Q: What surface of the target does this binder cover?

A: The target is a beta-lactamase from Campylobacter concisus, possibly just one domain of it. The binder, a nanobody, covers a mostly helical surface that mixes aromatic, aliphatic and charged side chains. All structures and binding effects discussed here are computed, not measured.

Q: The target sequence is: MLQPSELVSRAKEYEKASKLYFKACKLDFADACNNLASLYDDALGVEKDDEVAFRYYNKACRLDSASGCKHLAYFYYHGIGTKKDKKLSKKELNKACKLGLKEACEIVRDFH

The starting nanobody is: EVQLVESGGGLVQAGGSLRLSCVASGITIRHRWLAWYRQPPGNERDWVATIGFFGTKYADSVKGRFTVSRDNAKNTLYLQMNSLEPEDTATYYCWDFSNKIWGQGTLVTVSS

The two are predicted to dock like this:
């Protein structure tokens, strides 16, 4: 269990990370976009914002982040930060699979 | 290297509650396909609950009593067990479907 001082230190670390990921994502580094999206997804160092998380997962996927494509597909499947769309969800999962993410390939096989 | 480490087991009286933890390393649990299983003494491992891309699912024997959740910041999967019965006595394991890795397990004993 984290102590209060550790929680504050972790919050400051995530806030610093969000600023760095933002700059790197503007330079089209896919992993930075994916990591930035995850901070908004989990409210780590930033206020929770599903629409922002969706946009950065989408950018990560356009930049060929397999993880970004899987998370984007999750958002489409559940309608998080975007309109629910199972067809687009499956499309992005297939891309994650082709990019080498084995988990995504398994999810596609059971897609429903 | 991927590792899953369960904890939180112990002796509890019927009607009591426990929360189990599964701390992951070498993987990120965000949106990941994970499960809880249990092995009663002298029996095979039985599925308890799954959390994954399509949502959460529970075995009929635990519905309404057990809740699976995750904390992405701590990279930890939880199983909240309420209204425990002697039949819940088992070693509880977390499972990663993608890497096919078990944890070492944590023993839960429910006394009448």
């Amino acid at each position: 269990m984290l102590q209060p001082s550790e929680l504050v230190s972790r919050a400051k670390e995530y806030e610093k990370a969000s600023k760095l990921y933002f700059k790197a994502c503007k330079l089209d580094f896919a992993d930075a976009c994916n990591n930035l999206a995850s901070l908004y997804d989990d409210a780590l160092g930033v206020e929770k914002d599903d629409e922002v998380a969706f946009r950065y997962y989408n950018k990560a996927c356009r930049l060929d982040s397999a993880s970004g494509c899987k998370h984007l597909a999750y958002f489409y499947y559940h309608g998080i930060g975007t309109k629910k769309d199972k067809k687009l969800s499956k499309k992005e999962l297939n891309k994650a699979c082709k990019l080498g993410l084995k988990e995504a390939c398994e999810i596609v096989r059971d897609f429903h | 290297e991927v590792q899953l480490v369960e904890s939180g087991g112990g002796l509890v009286q019927a009607g009591g509650s426990l929360r189990l933890s599964c701390v992951a390393s070498g993987i990120t649990i965000r949106h990941r396909w994970l499960a809880w299983y249990r092995q009663p003494p002298g029996n095979e491992r039985d599925w308890v609950a799954t959390i994954g891309f399509f949502g959460t699912k529970y075995a009929d024997s635990v519905k309404g009593r057990f809740t699976v959740s995750r904390d992405n910041a701590k990279n930890t999967l939880y199983l909240q067990m309420n209204s425990l019965e002697p039949e819940d006595t088992a070693t509880y394991y977390c499972w990663d479907f993608s890497n096919k890795i078990w944890g070492q397990g944590t023993l839960v004993t429910v006394s009448s």

Numbering runs sequentially along each chain, without an antibody scheme. In the binder's CDR2 loop, Gly55 grazes target His78. Does mutating Gly55 to Ala enhance binding?

A: No, predicted binding is unaltered. Ala55 makes no lasting contact, although binder Trp33 now rests against target Glu103 and Glu106. The starting design remains the baseline, the best so far, on which each variant is built.

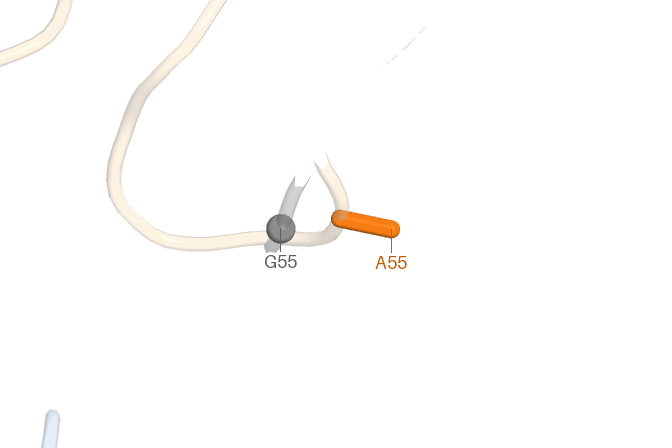
Gly55 to Ala, with the old residue gray and the new orange; target residues, blue in close-ups, are too distant to appear here. Dashes in these pictures mark polar contacts in a single prediction; the text counts only contacts that most of the models share.

Q: Nearby, binder Gly52 brushes target Tyr74. Is complex formation favoured or disfavoured by Gly52 to Ile?

A: Disfavoured, in the prediction. No reliable pose emerges, so it is only a guess that isoleucine's branching near the backbone strains the loop.

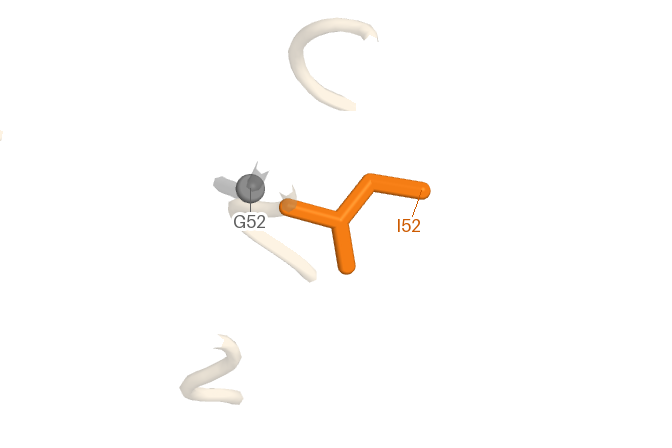
Gly52 to Ile, with no target residue near enough to draw.

Q: Phe53 in CDR2 nestles among target Ala73, Tyr74, Tyr77, Leu93 and Ile107, with a backbone hydrogen bond to His78. Would you expect Phe53 to Val to help engagement?

A: No, it should hinder engagement severely. The variant cannot be placed with confidence. Valine is probably too short to fill this hydrophobic pocket.

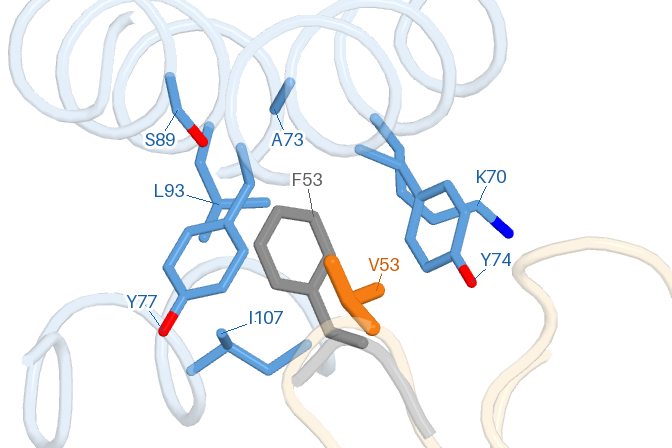
Phe53 to Val, with target Tyr74, Tyr77 and Leu93.

Q: His31 in CDR1 hydrogen-bonds to target His71 and lies against it, Tyr74 and Phe75. Is His31 to Asn an improvement over the baseline?

A: No, it's predicted to be on par. Asn31 keeps only the Tyr74 contact, and binder Asn72 stops packing against target Asp42. The histidine's other contacts appear dispensable.

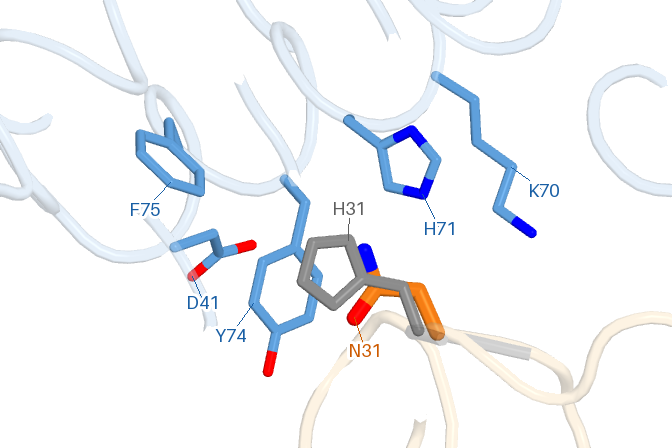
His31 to Asn, with target His71, Tyr74 and Phe75.

Q: Is binding better after His31 to Ala, which removes the ring touching those three target residues, or not?

A: Not better; computed binding is unchanged. Ala31 still touches target Tyr74, again suggesting that the hydrogen bond adds little.

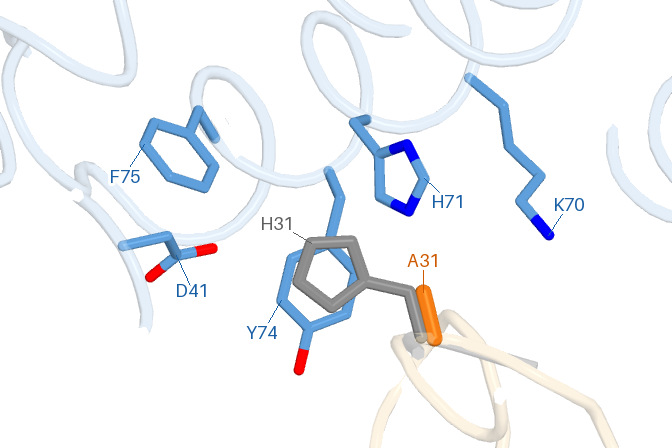
His31 to Ala, with target His71, Tyr74 and Phe75.

Q: Arg32 in CDR1 only skims target Lys70 and Glu103. Does binding get worse or better with Arg32 to Lys?

A: Most likely neither, by the prediction. Lys32 forms a salt bridge with Glu103, but the cost of shedding water may offset the attraction.

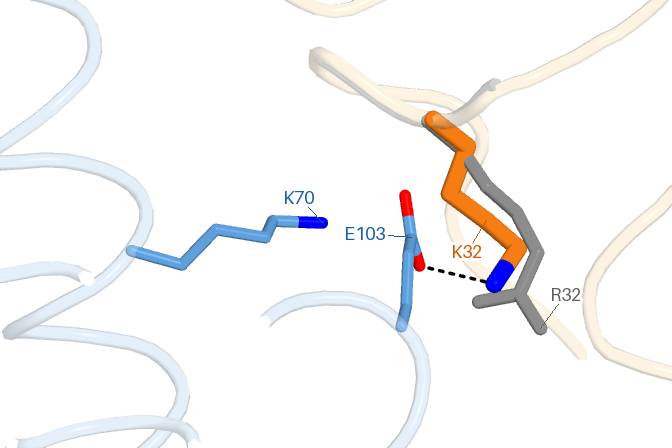
Arg32 to Lys, with target Lys70 and Glu103.

Q: Back in the pocket lined by target Leu93 and Ile107, does Phe53 to Tyr enhance binding?

A: No, it reduces predicted binding, and the pose is uncertain. The ring survives, but its added hydroxyl may be hard to accommodate in a snug, greasy site.

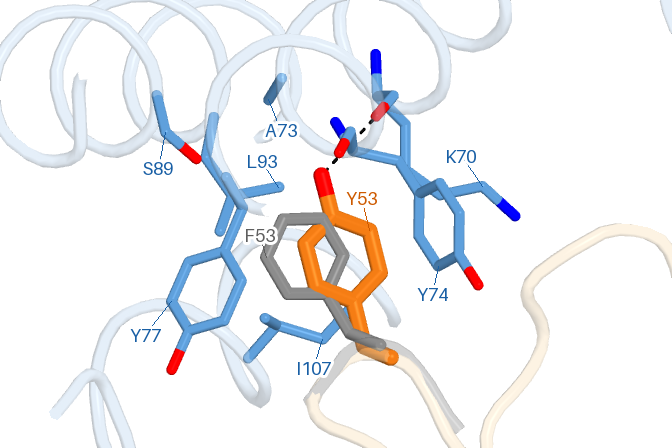
Phe53 to Tyr, with target Tyr77, Ser89 and Leu93.

Q: Phe54 in CDR2 lies against target Tyr77, Ile107, Asp110, Phe111 and His112. Is complex formation favoured or disfavoured by Phe54 to Leu?

A: Disfavoured, as modelled, with no dependable structure. Leucine is hydrophobic but probably cannot match a flat ring against these aromatic neighbours.

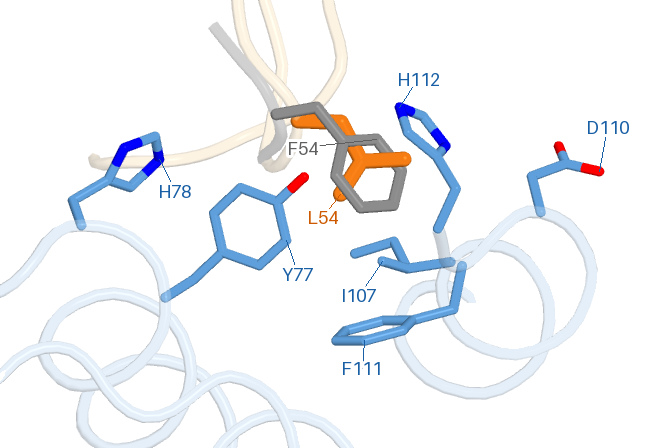
Phe54 to Leu, with target Tyr77, Phe111 and His112.

Q: Would you expect Gly52 to Tyr to help, where the glycine just reaches target Tyr74?

A: No, predicted engagement seems unaffected. Tyr52 grazes target His112, and binder Ser98 gains a hydrogen bond to target Glu103. Bulk alone therefore seems not to explain isoleucine's result.

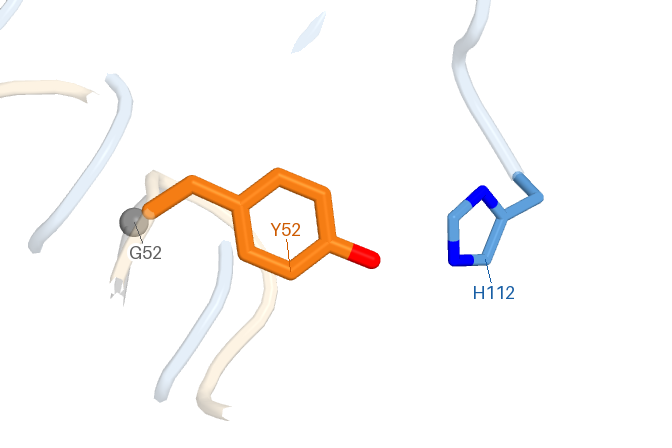
Gly52 to Tyr, with target His112.

Q: Is Phe54 to Trp, enlarging the ring that meets target Tyr77 and Phe111, an improvement over the baseline?

A: No, it's a predicted step backward. No trustworthy pose results, but the site may need phenylalanine's size as well as its aromatic character.

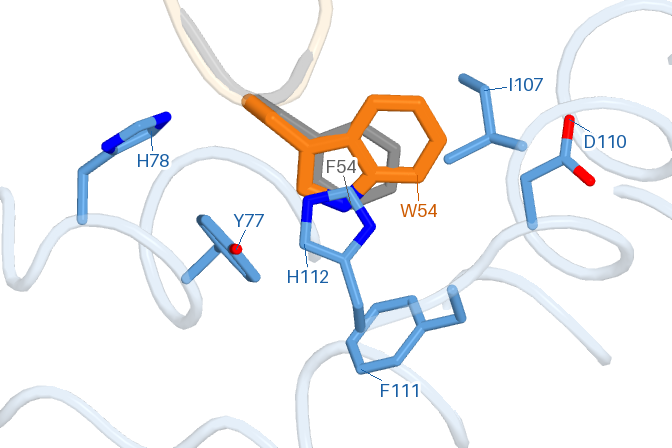
Phe54 to Trp, with target Tyr77, Ile107 and Phe111.

Q: Is binding better after Gly52 to Ser, at that glancing contact with target Tyr74, or not?

A: Better, yes, in the prediction, and Ser52 joins the baseline. It has no persistent target contact, so contacts don't explain the gain. Serine might steady the loop carrying Phe53 and Phe54.

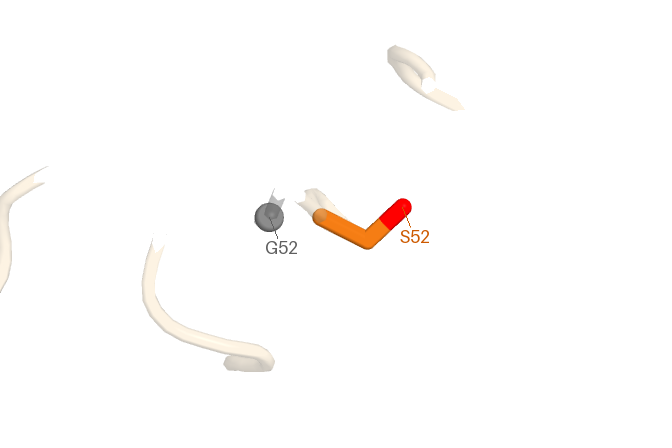
Gly52 to Ser, with no target residue near enough to draw.

Q: In this baseline, Arg30 in CDR1 forms salt bridges with target Asp41 and Asp42 and leans on His71. Does binding get worse or better with Arg30 to Tyr?

A: Worse, most likely, as computed. Tyr30 hydrogen-bonds to Asp41 and touches it and His71, while binder framework residue Ala73 leaves target Leu44. A neutral side chain probably cannot replace the salt bridges.

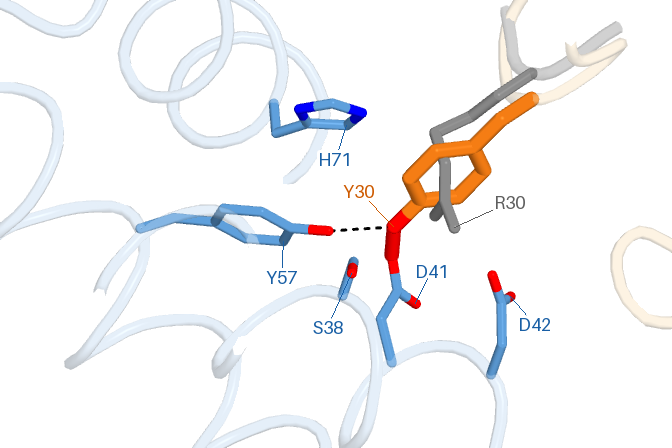
Arg30 to Tyr, with target Asp41, Asp42 and His71.

Q: Does Phe54 to Ile, replacing the ring against target Tyr77 and Phe111, enhance binding?

A: No, it greatly reduces predicted binding and leaves the pose unresolved. A branched aliphatic side chain presumably covers this patch poorly.

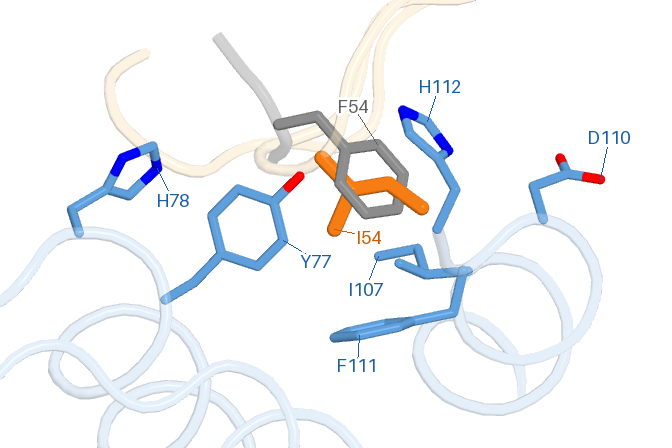
Phe54 to Ile, with target Tyr77, Ile107 and Phe111.

Q: Phe97 in CDR3 has no stable contact with the target. Is complex formation favoured or disfavoured by Phe97 to Arg?

A: Favoured, as modelled, so Arg97 joins Ser52 in the baseline. It forms a salt bridge with target Asp110. Binder Ser98 gains a hydrogen bond to target Glu106, though binder Ala73 loses target Leu44. A long, positive side chain seems to suit this acidic stretch.

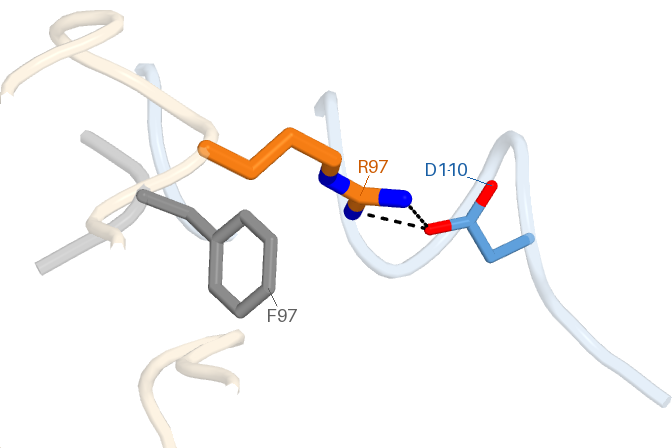
Phe97 to Arg, with target Asp110.

Q: Would you expect Phe53 to Asn to help, where the ring sits among target Tyr74, Tyr77 and Leu93?

A: No, it should hinder engagement greatly. There is no convincing pose, and a small polar amide is probably a poor occupant for a hydrophobic pocket.

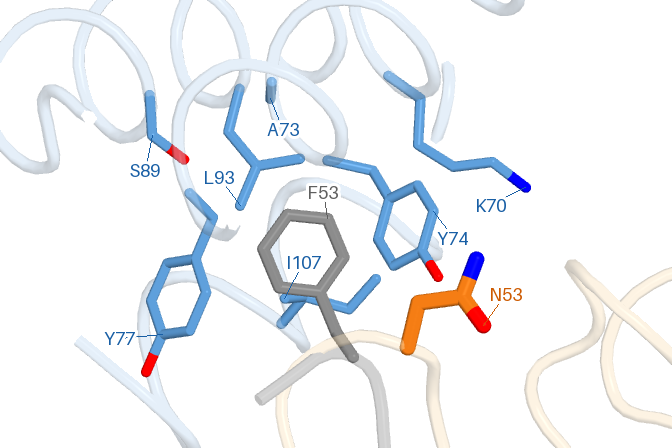
Phe53 to Asn, with target Tyr74, Tyr77 and Leu93.

Q: Is Phe53 to Ile, a hydrophobic mutation in that same pocket, an improvement over the baseline?

A: No, it's a large predicted step backward. The contacts are uncertain, but hydrophobicity alone appears insufficient.

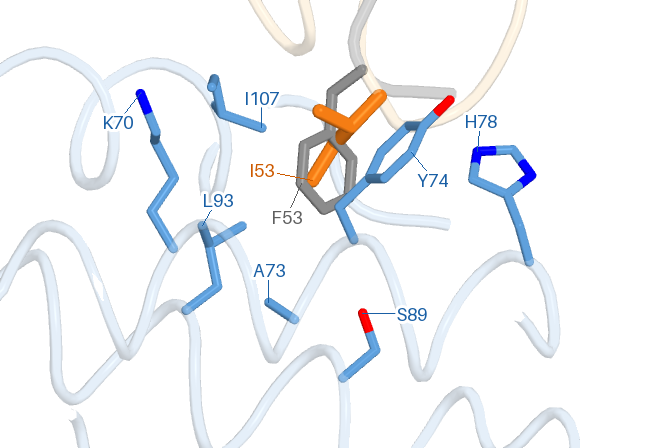
Phe53 to Ile, with target Tyr74, Leu93 and Ile107.

Q: Binder Arg97 pairs with target Asp110. Is binding better after Arg97 to Tyr, or not?

A: Not better; it's predicted to be worse. Like the original phenylalanine, Tyr97 finds no steady partner, which suggests that the charge matters. Arg97 stays.

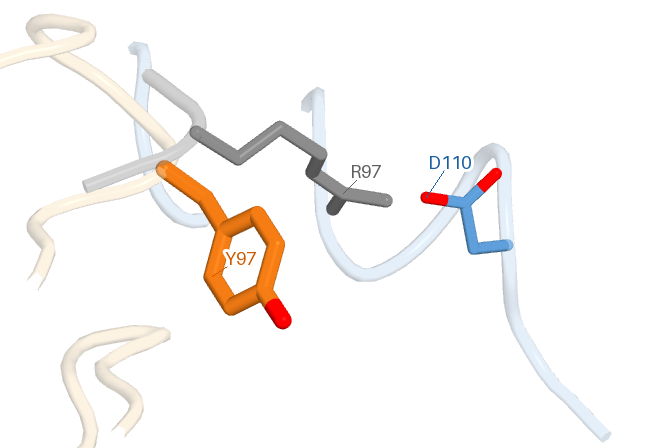
Arg97 to Tyr, with target Asp110.

Q: Does binding get worse or better with Phe53 to Leu, replacing the ring beside target Tyr74 and Tyr77?

A: Much worse, most likely, by the prediction, with no settled pose. Valine, isoleucine and leucine all cost more than tyrosine, so the pocket seems to prefer a flat ring.

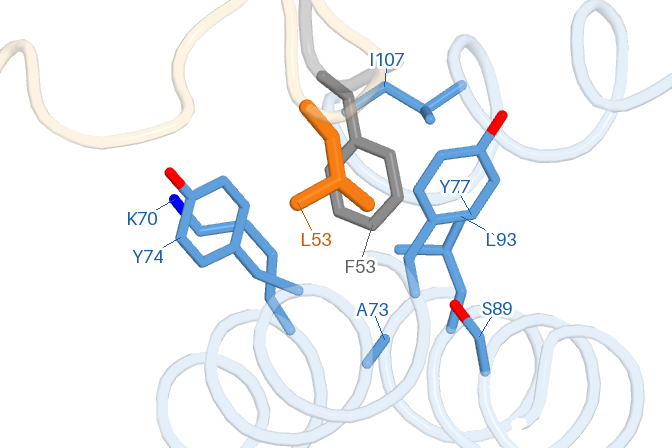
Phe53 to Leu, with target Tyr74, Tyr77 and Ile107.

Q: Binder His31 now rests against target Lys70, His71 and Tyr74. Does His31 to Arg enhance binding?

A: Yes, it enhances predicted binding and is kept. Arg31 retains the His71 and Tyr74 contacts and adds a salt bridge to target Asp41. Binder Arg30 gains contact with target Ser38 and a backbone hydrogen bond to Lys70, while binder Asn72 hydrogen-bonds to target Asp42. Since asparagine and alanine make no difference here, arginine's charge and reach are the likely advantage.

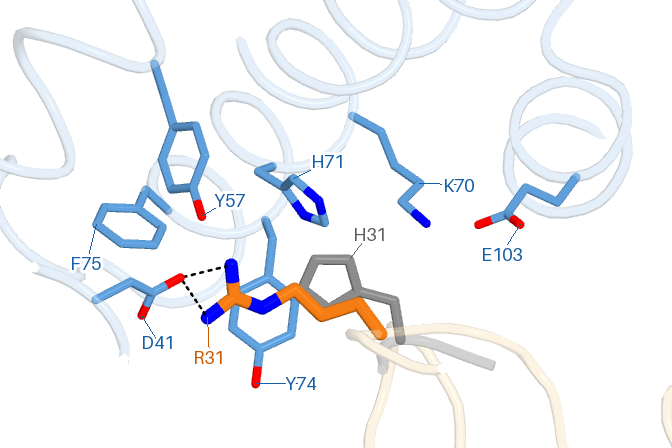
His31 to Arg, with target Asp41, His71 and Tyr74.

Q: Which design is best overall?

A: The one combining Gly52 to Ser, Phe97 to Arg and His31 to Arg. It is predicted to bind far better than the start, with a confidently modelled interface. Its sequence is: EVQLVESGGGLVQAGGSLRLSCVASGITIRRRWLAWYRQPPGNERDWVATISFFGTKYADSVKGRFTVSRDNAKNTLYLQMNSLEPEDTATYYCWDRSNKIWGQGTLVTVSS

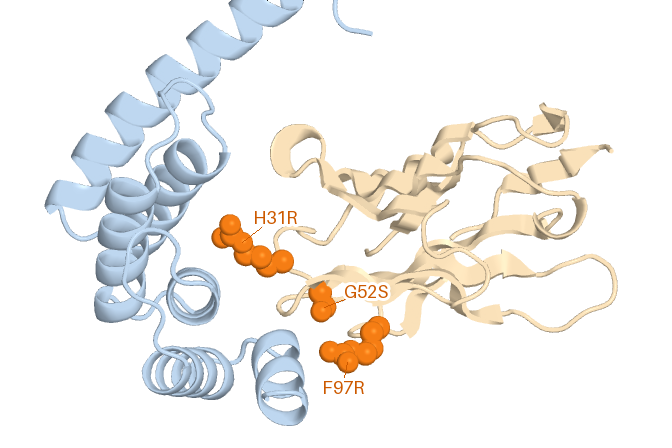
The final complex, with the target pale blue, the binder pale orange and the mutated side chains as orange spheres.

Q: What does this target want from a binder?

A: The predictions favour an aromatic core flanked by positive charges. Binder Phe53 fills the pocket of target Ala73, Tyr74, Tyr77, Leu93 and Ile107, while binder Phe54 covers the adjoining patch around target Phe111. Binder Arg30 pairs with target Asp41 and Asp42, and binder Arg31 also reaches Asp41. In the final complex, binder Arg97 pairs with target Glu106 and Asp110. Serine is favoured at binder position 52, perhaps for loop shape.

They argue against isoleucine at 52, against trading arginine for tyrosine at 30 or 97, and above all against replacing Phe53 or Phe54, where every substitute tried, even another aromatic, weakens predicted binding.